Mutations in a minibinder against an Actinomycetes transcriptional regulator

The target is a transcriptional regulator from Actinomycetes, or possibly one domain of it: MAKHEERRPENISSPARSDGPTAPQLESAASTFALLSSPARLHVLWLAAQGAYDVTTLAGRAGINVATMSQHLTKLRLAGLISARKAGRHHIYTVEDPHILTLLQQIFAHIGPDGSLAPDPPRGP

The starting minibinder has this sequence: NEISEELKEEMREIIAVAREEGDMSPEEWDITLSTAETLMDEFGGNEEMEEVLDAAADALENGESVEPYVDKFEELIQ

Here is the predicted structure of the unmutated complex.
């Protein structure tokens, strides 16, 4: 059963992370997901991923008041999930990290509009 | 210049949130002042409000307390 024909495995040429995530990685990921466990804050992150907007535009699109939007943007910025650039004395908010963009796409590709996950296989027409 | 009741209400909410947070970091104040400036541009502020926000931004940049300017701004929107 073991290797009979000894050929050098290719793992030598590439340092892979075969043992799973490190403790610091788990802690950082858990903190990020705790922040995103708020549906309102997740919605804000998604809106900021759609373009580059100021606080009043984001608040209007999210259907929440500006003070509440400002709090969400503060928490997301401090966590490094969004960026803010200055345009005069205004901030323009967006998601620049492609890993965050990909994460959002994967989450909402898996969850249907009714909130269900991967439903039962469809029955044919 | 008269400022709209809509702007006053929005600014009171911003101030209330800032005071509830307490001990805000310079980065939190930076976002808060930017929010206030955006609201003033959208709803129409006046010169006194602009001067207070400018002074608050300068204080923040210099590592000084923003609180005296929050107090003054609150007086302007009474």
């Amino acid at each position: 059963m073991a290797k009979h024909e000894e050929r050098r495995p290719e793992n030598i040429s590439s340092p892979a992370r075969s043992d799973g995530p490190t403790a610091p990685q788990l802690e950082s990921a858990a903190s990020t997901f705790a922040l995103l466990s708020s549906p309102a804050r997740l919605h804000v992150l998604w809106l900021a991923a759609q373009g580059a907007y100021d606080v009043t535009t984001l608040a209007g699109r999210a259907g929440i008041n500006v003070a509440t939007m400002s709090q969400h943007l503060t928490k997301l910025r401090l966590a490094g999930l969004i960026s803010a650039r200055k345009a005069g004395r205004h901030h323009i908010y967006t998601v620049e990290d492609p890993h965050i963009l990909t994460l959002l796409q994967q989450i909402f590709a898996h969850i249907g509009p009714d909130g269900s996950l991967a439903p039962d296989p469809p029955r044919g027409p | 210049n008269e400022i709209s009741e809509e702007l006053k209400e929005e600014m009171r909410e911003i101030i209330a949130v800032a005071r509830e947070e307490g001990d805000m970091s310079p980065e939190e104040w930076d976002i808060t002042l930017s929010t206030a400036e955006t609201l003033m541009d959208e709803f129409g502020g006046n010169e006194e409000m602009e001067e207070v926000l400018d002074a608050a931004a300068d204080a923040l940049e210099n590592g000084e307390s923003v609180e005296p300017y929050v107090d003054k701004f609150e007086e302007l929107i009474q």

All structures and effects on binding described here come from computation rather than measurement.

Problem: In round 1, what does p.Glu13Met, in the binder's first helix, do to the starting design?

Solution: The variant is predicted to bind more weakly. Glu13 rests against the target's Ala67, whereas with methionine the binder cannot be placed reliably on the target, which leaves the cause unclear. The starting design remains the running best.

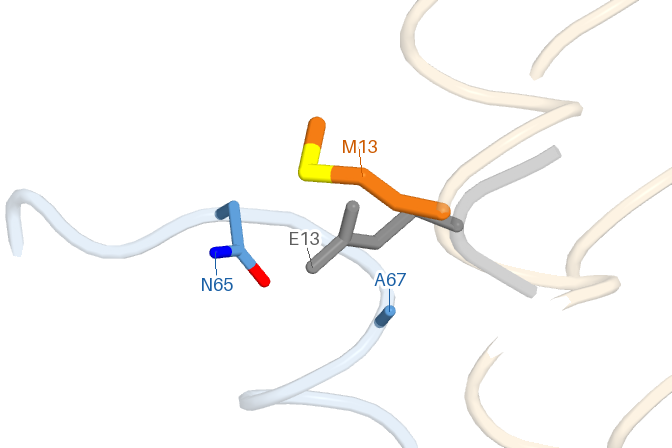
The p.Glu13Met site, with the old side chain in gray, the new one in orange, and target residues Asn65 and Ala67 in blue. Throughout, dashed lines are the polar contacts of just the one model drawn; only those that persist from model to model count as bonds in the text.

Problem: How does p.Asp30Gln, a longer, neutral side chain in the binder's second helix, fare?

Solution: It is predicted to impair binding and is set aside. Asp30 forms a salt bridge with the target's Lys86 and a hydrogen bond to its His91. Glutamine may fit this polar spot poorly, though the variant yields no dependable model of the complex.

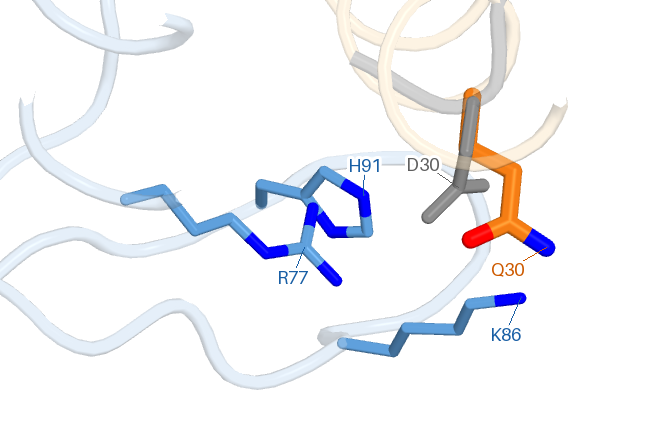
The p.Asp30Gln variant laid onto the earlier design's pose, with target Arg77, Lys86 and His91.

Problem: What follows when p.Glu10Phe puts an aromatic ring on the first helix?

Solution: Affinity is expected to fall, so Glu10 stays. The glutamate only grazes the target's Val66, and the variant's position on the target is uncertain, so the contacts do not explain the loss.

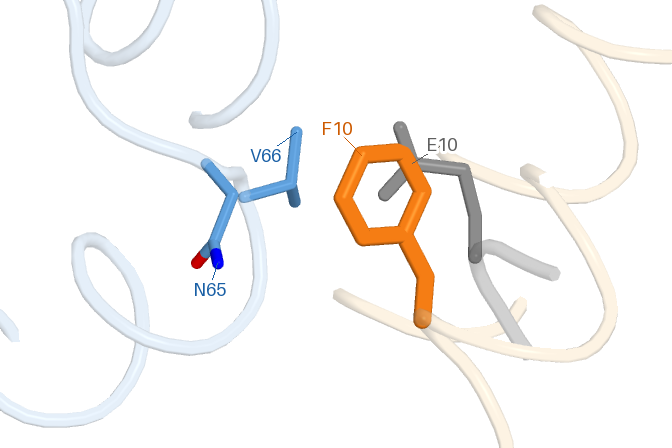
A view of p.Glu10Phe beside target Asn65 and Val66.

Problem: What is the effect of p.Asp41Lys, a charge reversal in the second helix?

Solution: This variant is inferior by the score and is dropped. Asp41 lies against the target's His90 and hydrogen bonds to it. A long, positive lysine probably cannot take over that role, but no trustworthy arrangement of the complex emerges to confirm this.

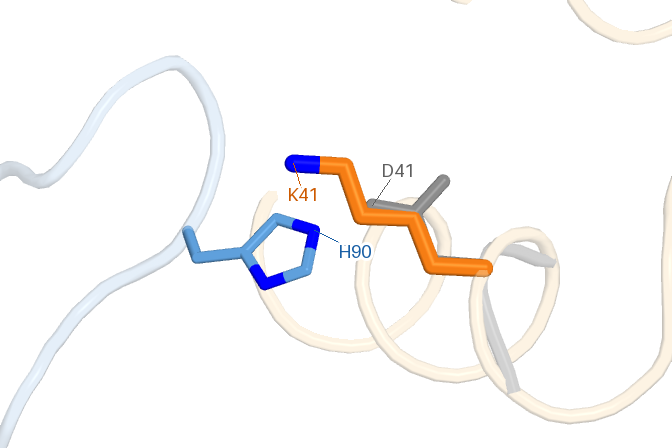
The p.Asp41Lys variant superimposed on the earlier design's pose, with target His90.

Problem: How does the neighboring charge reversal, p.Glu42Lys, compare with the running best?

Solution: It is predicted to bind more tightly and becomes the running best. Glu42 touches the target's Thr56 and hydrogen bonds to it; lysine keeps the packing without the bond. The binder's Glu13 also loses its packing against target Ala67. These changes offer no evident reason for the gain.

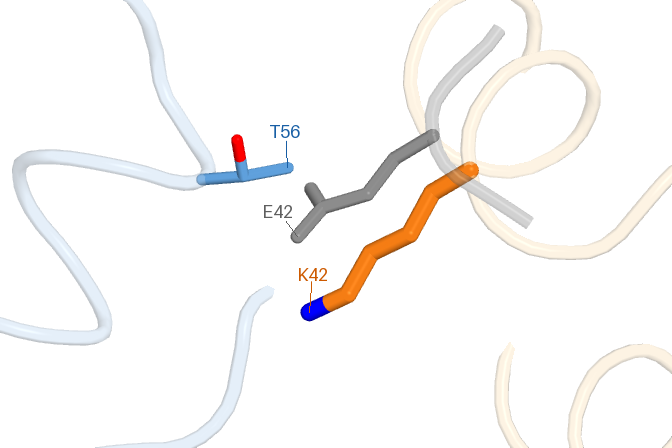
The p.Glu42Lys mutation next to target Thr56.

Problem: With Lys42 in place, what comes of p.Ile31Leu in the second helix?

Solution: The mutation is expected to enhance affinity and is carried forward. Isoleucine contacts the target's Thr74 and Arg77, and leucine keeps these while also reaching His91. The binder's Ser34 gains a hydrogen bond to that histidine too. Leucine is the same size as isoleucine but branches farther from the backbone, which may help it fit between the target's helix and strand.

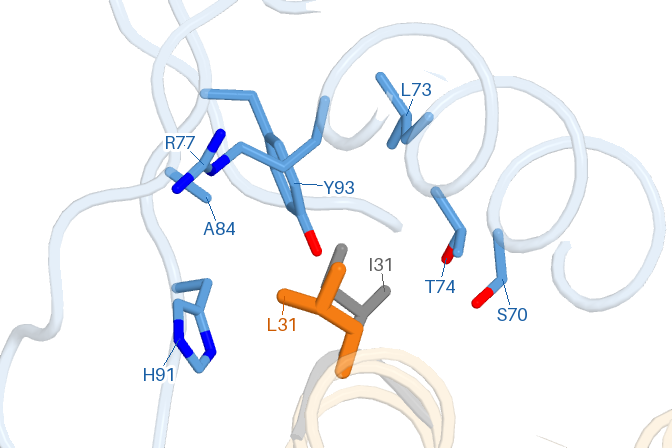
The p.Ile31Leu site among target residues including Thr74, Arg77, His91 and Tyr93.

Problem: What happens when p.Leu31Val shortens that side chain?

Solution: Predicted binding is much weaker, and Leu31 is retained. Valine still meets the target's Thr74 and Arg77 but falls short of His91. Binder Ser34 loses its new hydrogen bond, binder Glu10 leaves target Val66, and Arg77 trades a salt bridge with binder Glu27 for one with Asp30. Like isoleucine, valine branches close to the backbone, and it seems to lack the necessary reach.

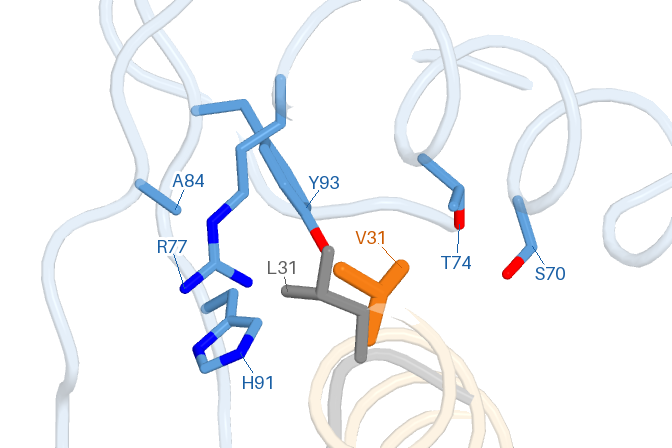
A close-up of p.Leu31Val, with target residues including Thr74, Arg77 and His91.

Problem: Now that the binder carries Leu31, what does the reversion p.Lys42Glu do?

Solution: Predicted binding is about the same, so the running best keeps Lys42. Glutamate recovers the hydrogen bond to the target's Thr56 and still lies against it. The advantage of lysine in round 5 thus appears to depend on the rest of the design.

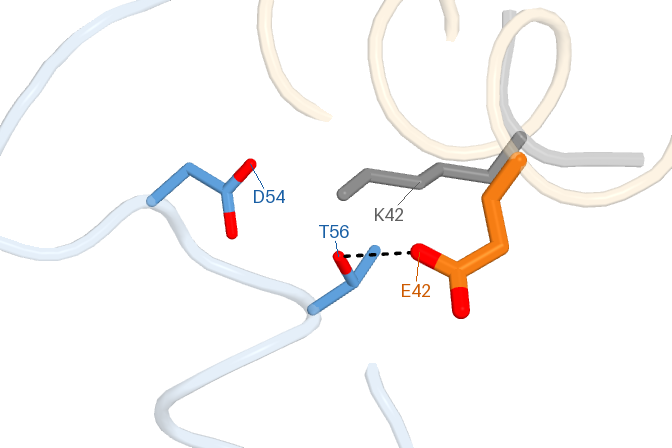
The p.Lys42Glu reversion near the target's Asp54 and Thr56.

Problem: How does the design respond to p.Glu37Tyr in the second helix?

Solution: It is predicted to bind far more tightly, and Tyr37 joins Leu31 and Lys42 in the running best. Glu37 contacts the target's Arg89 and His90, forming a salt bridge with the arginine. Tyrosine simply lies against Arg89, and the binder's own Asp54 also loses its salt bridge to that residue. A broad aromatic face may suit this loop arginine better than an exposed ion pair, for which water competes.

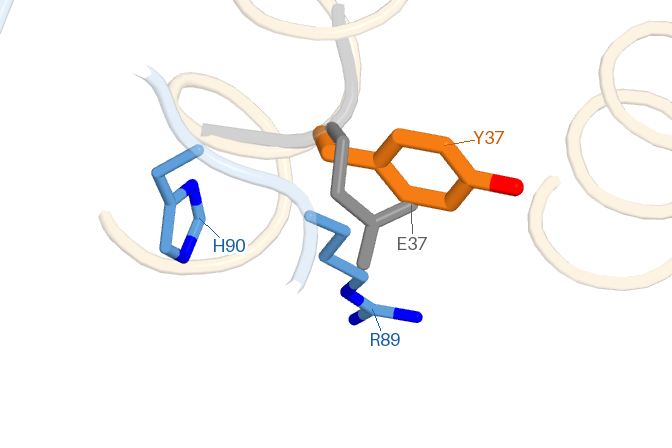
The p.Glu37Tyr mutation alongside target Arg89 and His90.

Problem: What does a tyrosine do earlier in the same helix, as p.Leu31Tyr?

Solution: It is expected to reduce affinity, so leucine stays. In the running best, Leu31 nestles among the target's Thr74, Arg77, His91 and Tyr93. Tyrosine keeps these, reaches Ala84 and hydrogen bonds to Arg77. However, binder Glu27 loses its packing and salt bridge with Arg77, and binder Glu10 its bond to the target's Val66 backbone. The larger ring may make its contacts at the expense of others.

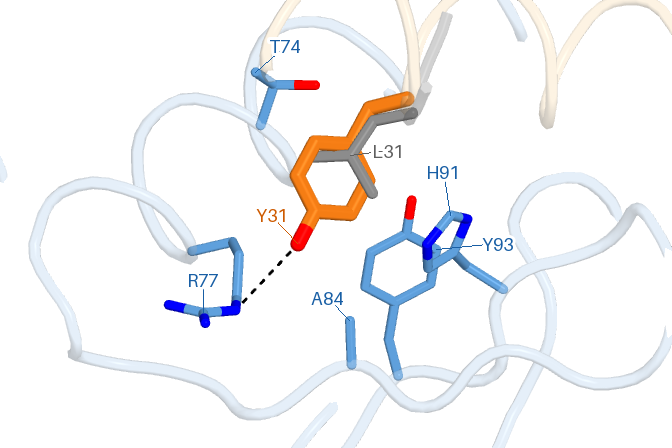
The p.Leu31Tyr site with target Thr74, Arg77, Ala84, His91 and Tyr93.

Problem: What results from p.Asp30Leu, which makes a charged position in the second helix hydrophobic?

Solution: The mutation is predicted to impair binding severely and is not kept. Leucine cannot reproduce the aspartate's salt bridge to target Lys86 or its hydrogen bond to His91. A nonpolar group plausibly sits badly among these partners, although the variant settles into no reliable binding geometry.

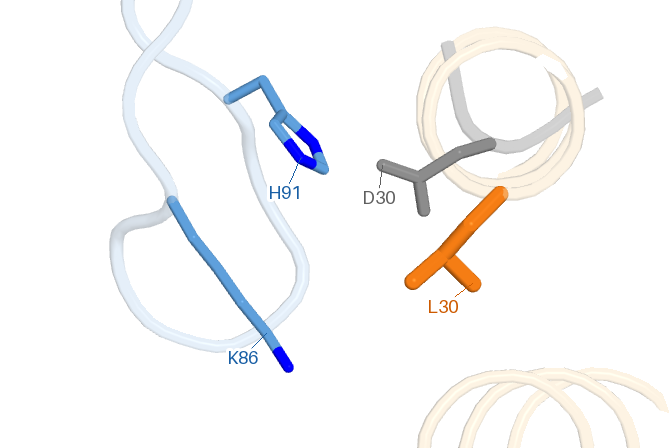
A view of p.Asp30Leu with target Lys86 and His91.

Problem: How does p.Glu27Tyr, near the start of the second helix, turn out?

Solution: By the score it is inferior, and Glu27 remains. Both side chains lean on the target's Arg77 and Leu78, but tyrosine replaces the salt bridge to Arg77 with a hydrogen bond. Binder Leu31 also loses contact with that arginine, suggesting that the ring disturbs the packing nearby.

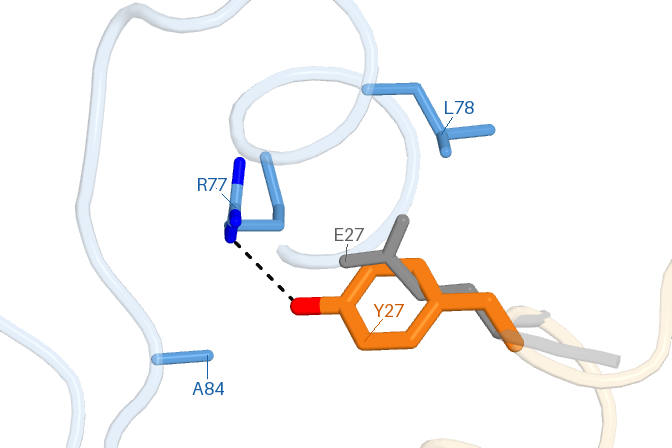
The p.Glu27Tyr mutation near target Arg77, Leu78 and Ala84.

Problem: And what of a small polar residue there, p.Glu27Thr?

Solution: Expected affinity hardly changes, and the running best stands. Threonine touches the target's Leu78 but gives up Arg77, while binder Thr38 loses its hydrogen bond to target His90. The salt bridge therefore looks dispensable, making bulk the likelier problem with tyrosine.

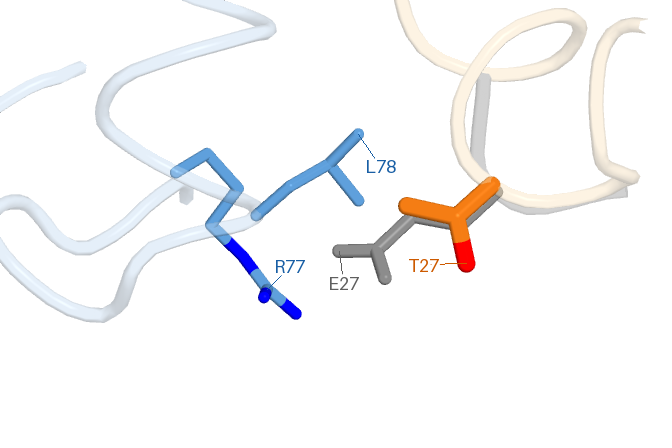
A close-up of p.Glu27Thr with target Arg77 and Leu78.

Problem: What does p.Glu10Phe do in the first helix of the current running best?

Solution: This time it is roughly level by the score, and it is not adopted. Glu10 now rests on the target's Val66 and hydrogen bonds to the backbone of Val66 and Ala67, whereas phenylalanine merely brushes Val66. Binder Lys42 gains a bond to target Thr56, while Glu27 stops packing against target Arg77 and Thr38 loses its bond to target His90. Compared with round 3, the rest of the interface may be better able to absorb the change.

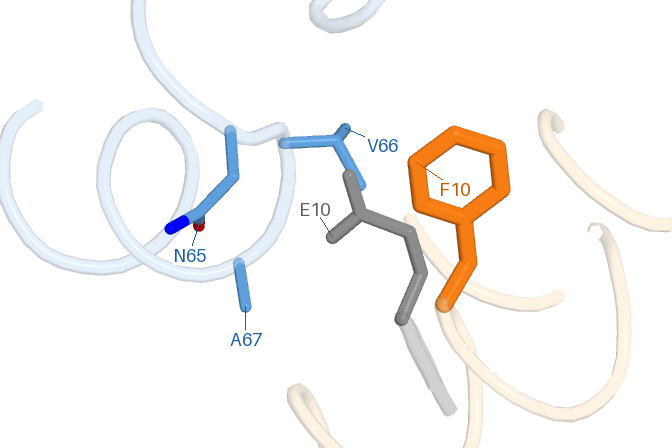
The p.Glu10Phe site with target Asn65, Val66 and Ala67.

Problem: How does p.Asp30Asn, which removes a charge from the second helix at nearly constant size, compare?

Solution: It is predicted to bind about as tightly, and Asp30 is kept. Asparagine only skims the target's His91, without the hydrogen bond or the Lys86 salt bridge. Binder Glu21 gains a salt bridge to target Lys75, which may compensate, while Glu10 and Thr38 lose bonds to target Val66 and His90, respectively. Taken with glutamine and leucine, this suggests that being short and polar matters more here than being charged.

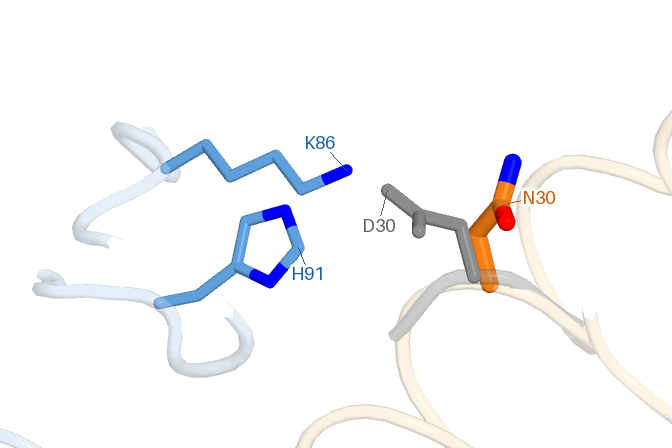
The p.Asp30Asn mutation beside target Lys86 and His91.

Problem: What is the outcome of p.Ser34Gln, in the middle of the second helix?

Solution: A large reduction in affinity is expected, so serine stays. Ser34 sits against the target's His90 and His91, hydrogen bonding to the backbone and side chain of His91. Glutamine touches Arg89 and His91 without those bonds, and binder Thr38 loses its bond to His90. The helix probably lies too close to this target strand to accommodate a longer side chain well.

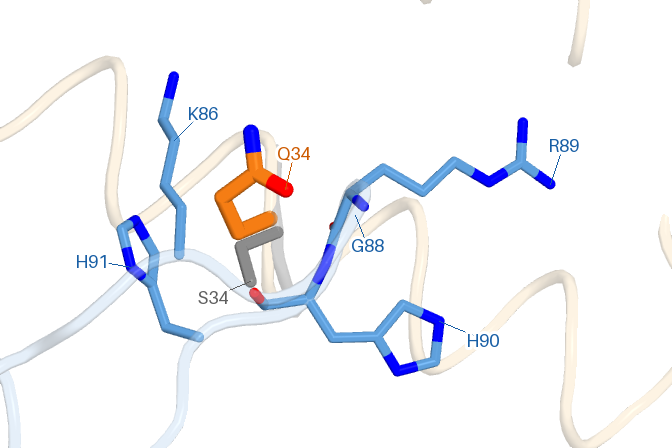
The p.Ser34Gln site with target Lys86, Gly88, Arg89, His90 and His91.

Problem: What difference does p.Ile14Leu make in the first helix?

Solution: Predicted binding is essentially unchanged, and Ile14 stays. Either isomer rests on the target's Ala67, so the position of the branch seems to matter little here.

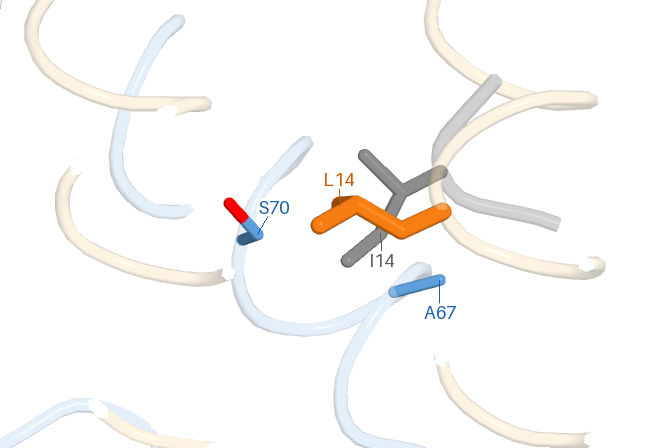
A view of p.Ile14Leu near target Ala67 and Ser70.

Problem: How does an aromatic residue at the same position, p.Ile14Phe, fare?

Solution: The variant is predicted to bind more weakly and is discarded. Phenylalanine still contacts the target's Ala67, but binder Glu10 loses its packing and backbone bond at target Val66, and Glu27 its packing against target Arg77. The extra bulk may nudge the binder out of position.

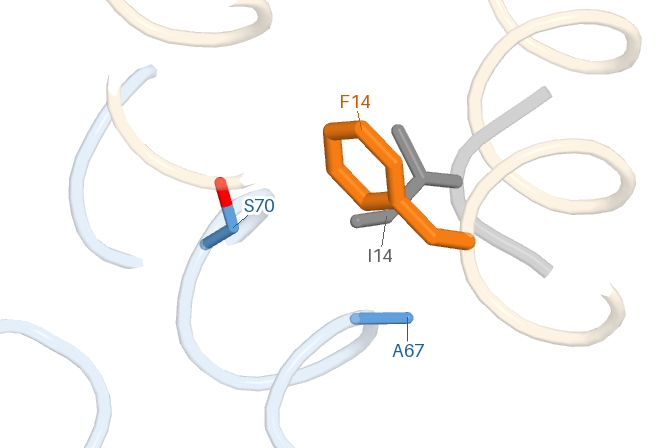
The p.Ile14Phe mutation with target Ala67 and Ser70.

Problem: What happens with p.Glu13Val, a small hydrophobic residue on the first helix?

Solution: It is predicted to impair binding, leaving the running best unchanged. Glu13 now makes only glancing contact with the target's Ala67. Valine sits against it more fully, but binder Thr35 loses contact with target Val55. Since methionine is also inferior by the score, this position may prefer a polar residue.

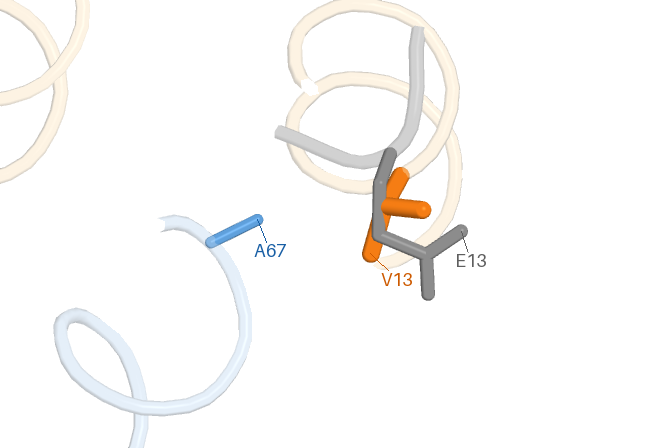
A close-up of p.Glu13Val with target Ala67.

The best design overall carries p.Ile31Leu, p.Glu37Tyr and p.Glu42Lys. It is predicted to bind far more tightly than the starting design, and its interface is modelled with confidence. Its sequence is: NEISEELKEEMREIIAVAREEGDMSPEEWDLTLSTAYTLMDKFGGNEEMEEVLDAAADALENGESVEPYVDKFEELIQ

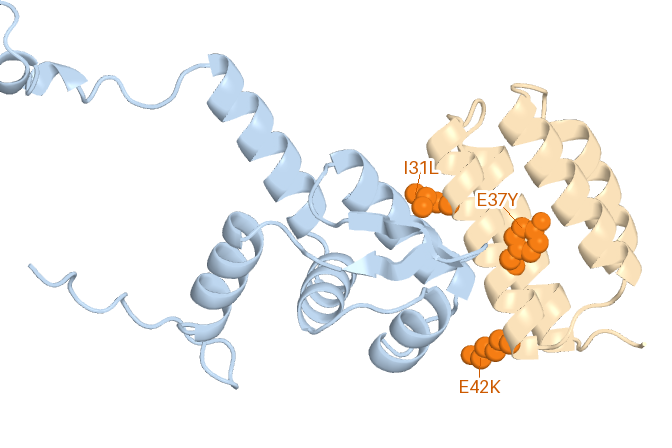
The whole final complex, with the target in pale blue, the binder in pale orange, and side chains that differ from the start as orange spheres.

The predictions favor a binder whose second helix carries most of the interface. They prefer leucine at position 31, against the target's Thr74, Arg77, His91 and Tyr93, and tyrosine over glutamate at 37, against target Arg89. Facing target His91, they favor a short polar residue at 30, either aspartate or asparagine, and a small, hydrogen-bonding serine at 34. Aspartate is preferred to lysine at 41, beside target Arg89 and His90. The binder's Thr35, Thr38 and Leu39 also contact the target, but no alternatives are tested.

There is more latitude at binder position 27, where glutamate and threonine are comparable, and at 42, where lysine's advantage fades once Leu31 is present. On the first helix, isoleucine or leucine at 14 suits target Ala67, and glutamate remains the safer choice at 10 and 13.

The predictions weigh most heavily against valine at 31, leucine at 30 and glutamine at 34. They also disfavor glutamine at 30, hydrophobic replacements at 13, and the aromatic residues tried at 14, 27 and 31, where the ring keeps or adds contacts of its own while other binder residues lose theirs.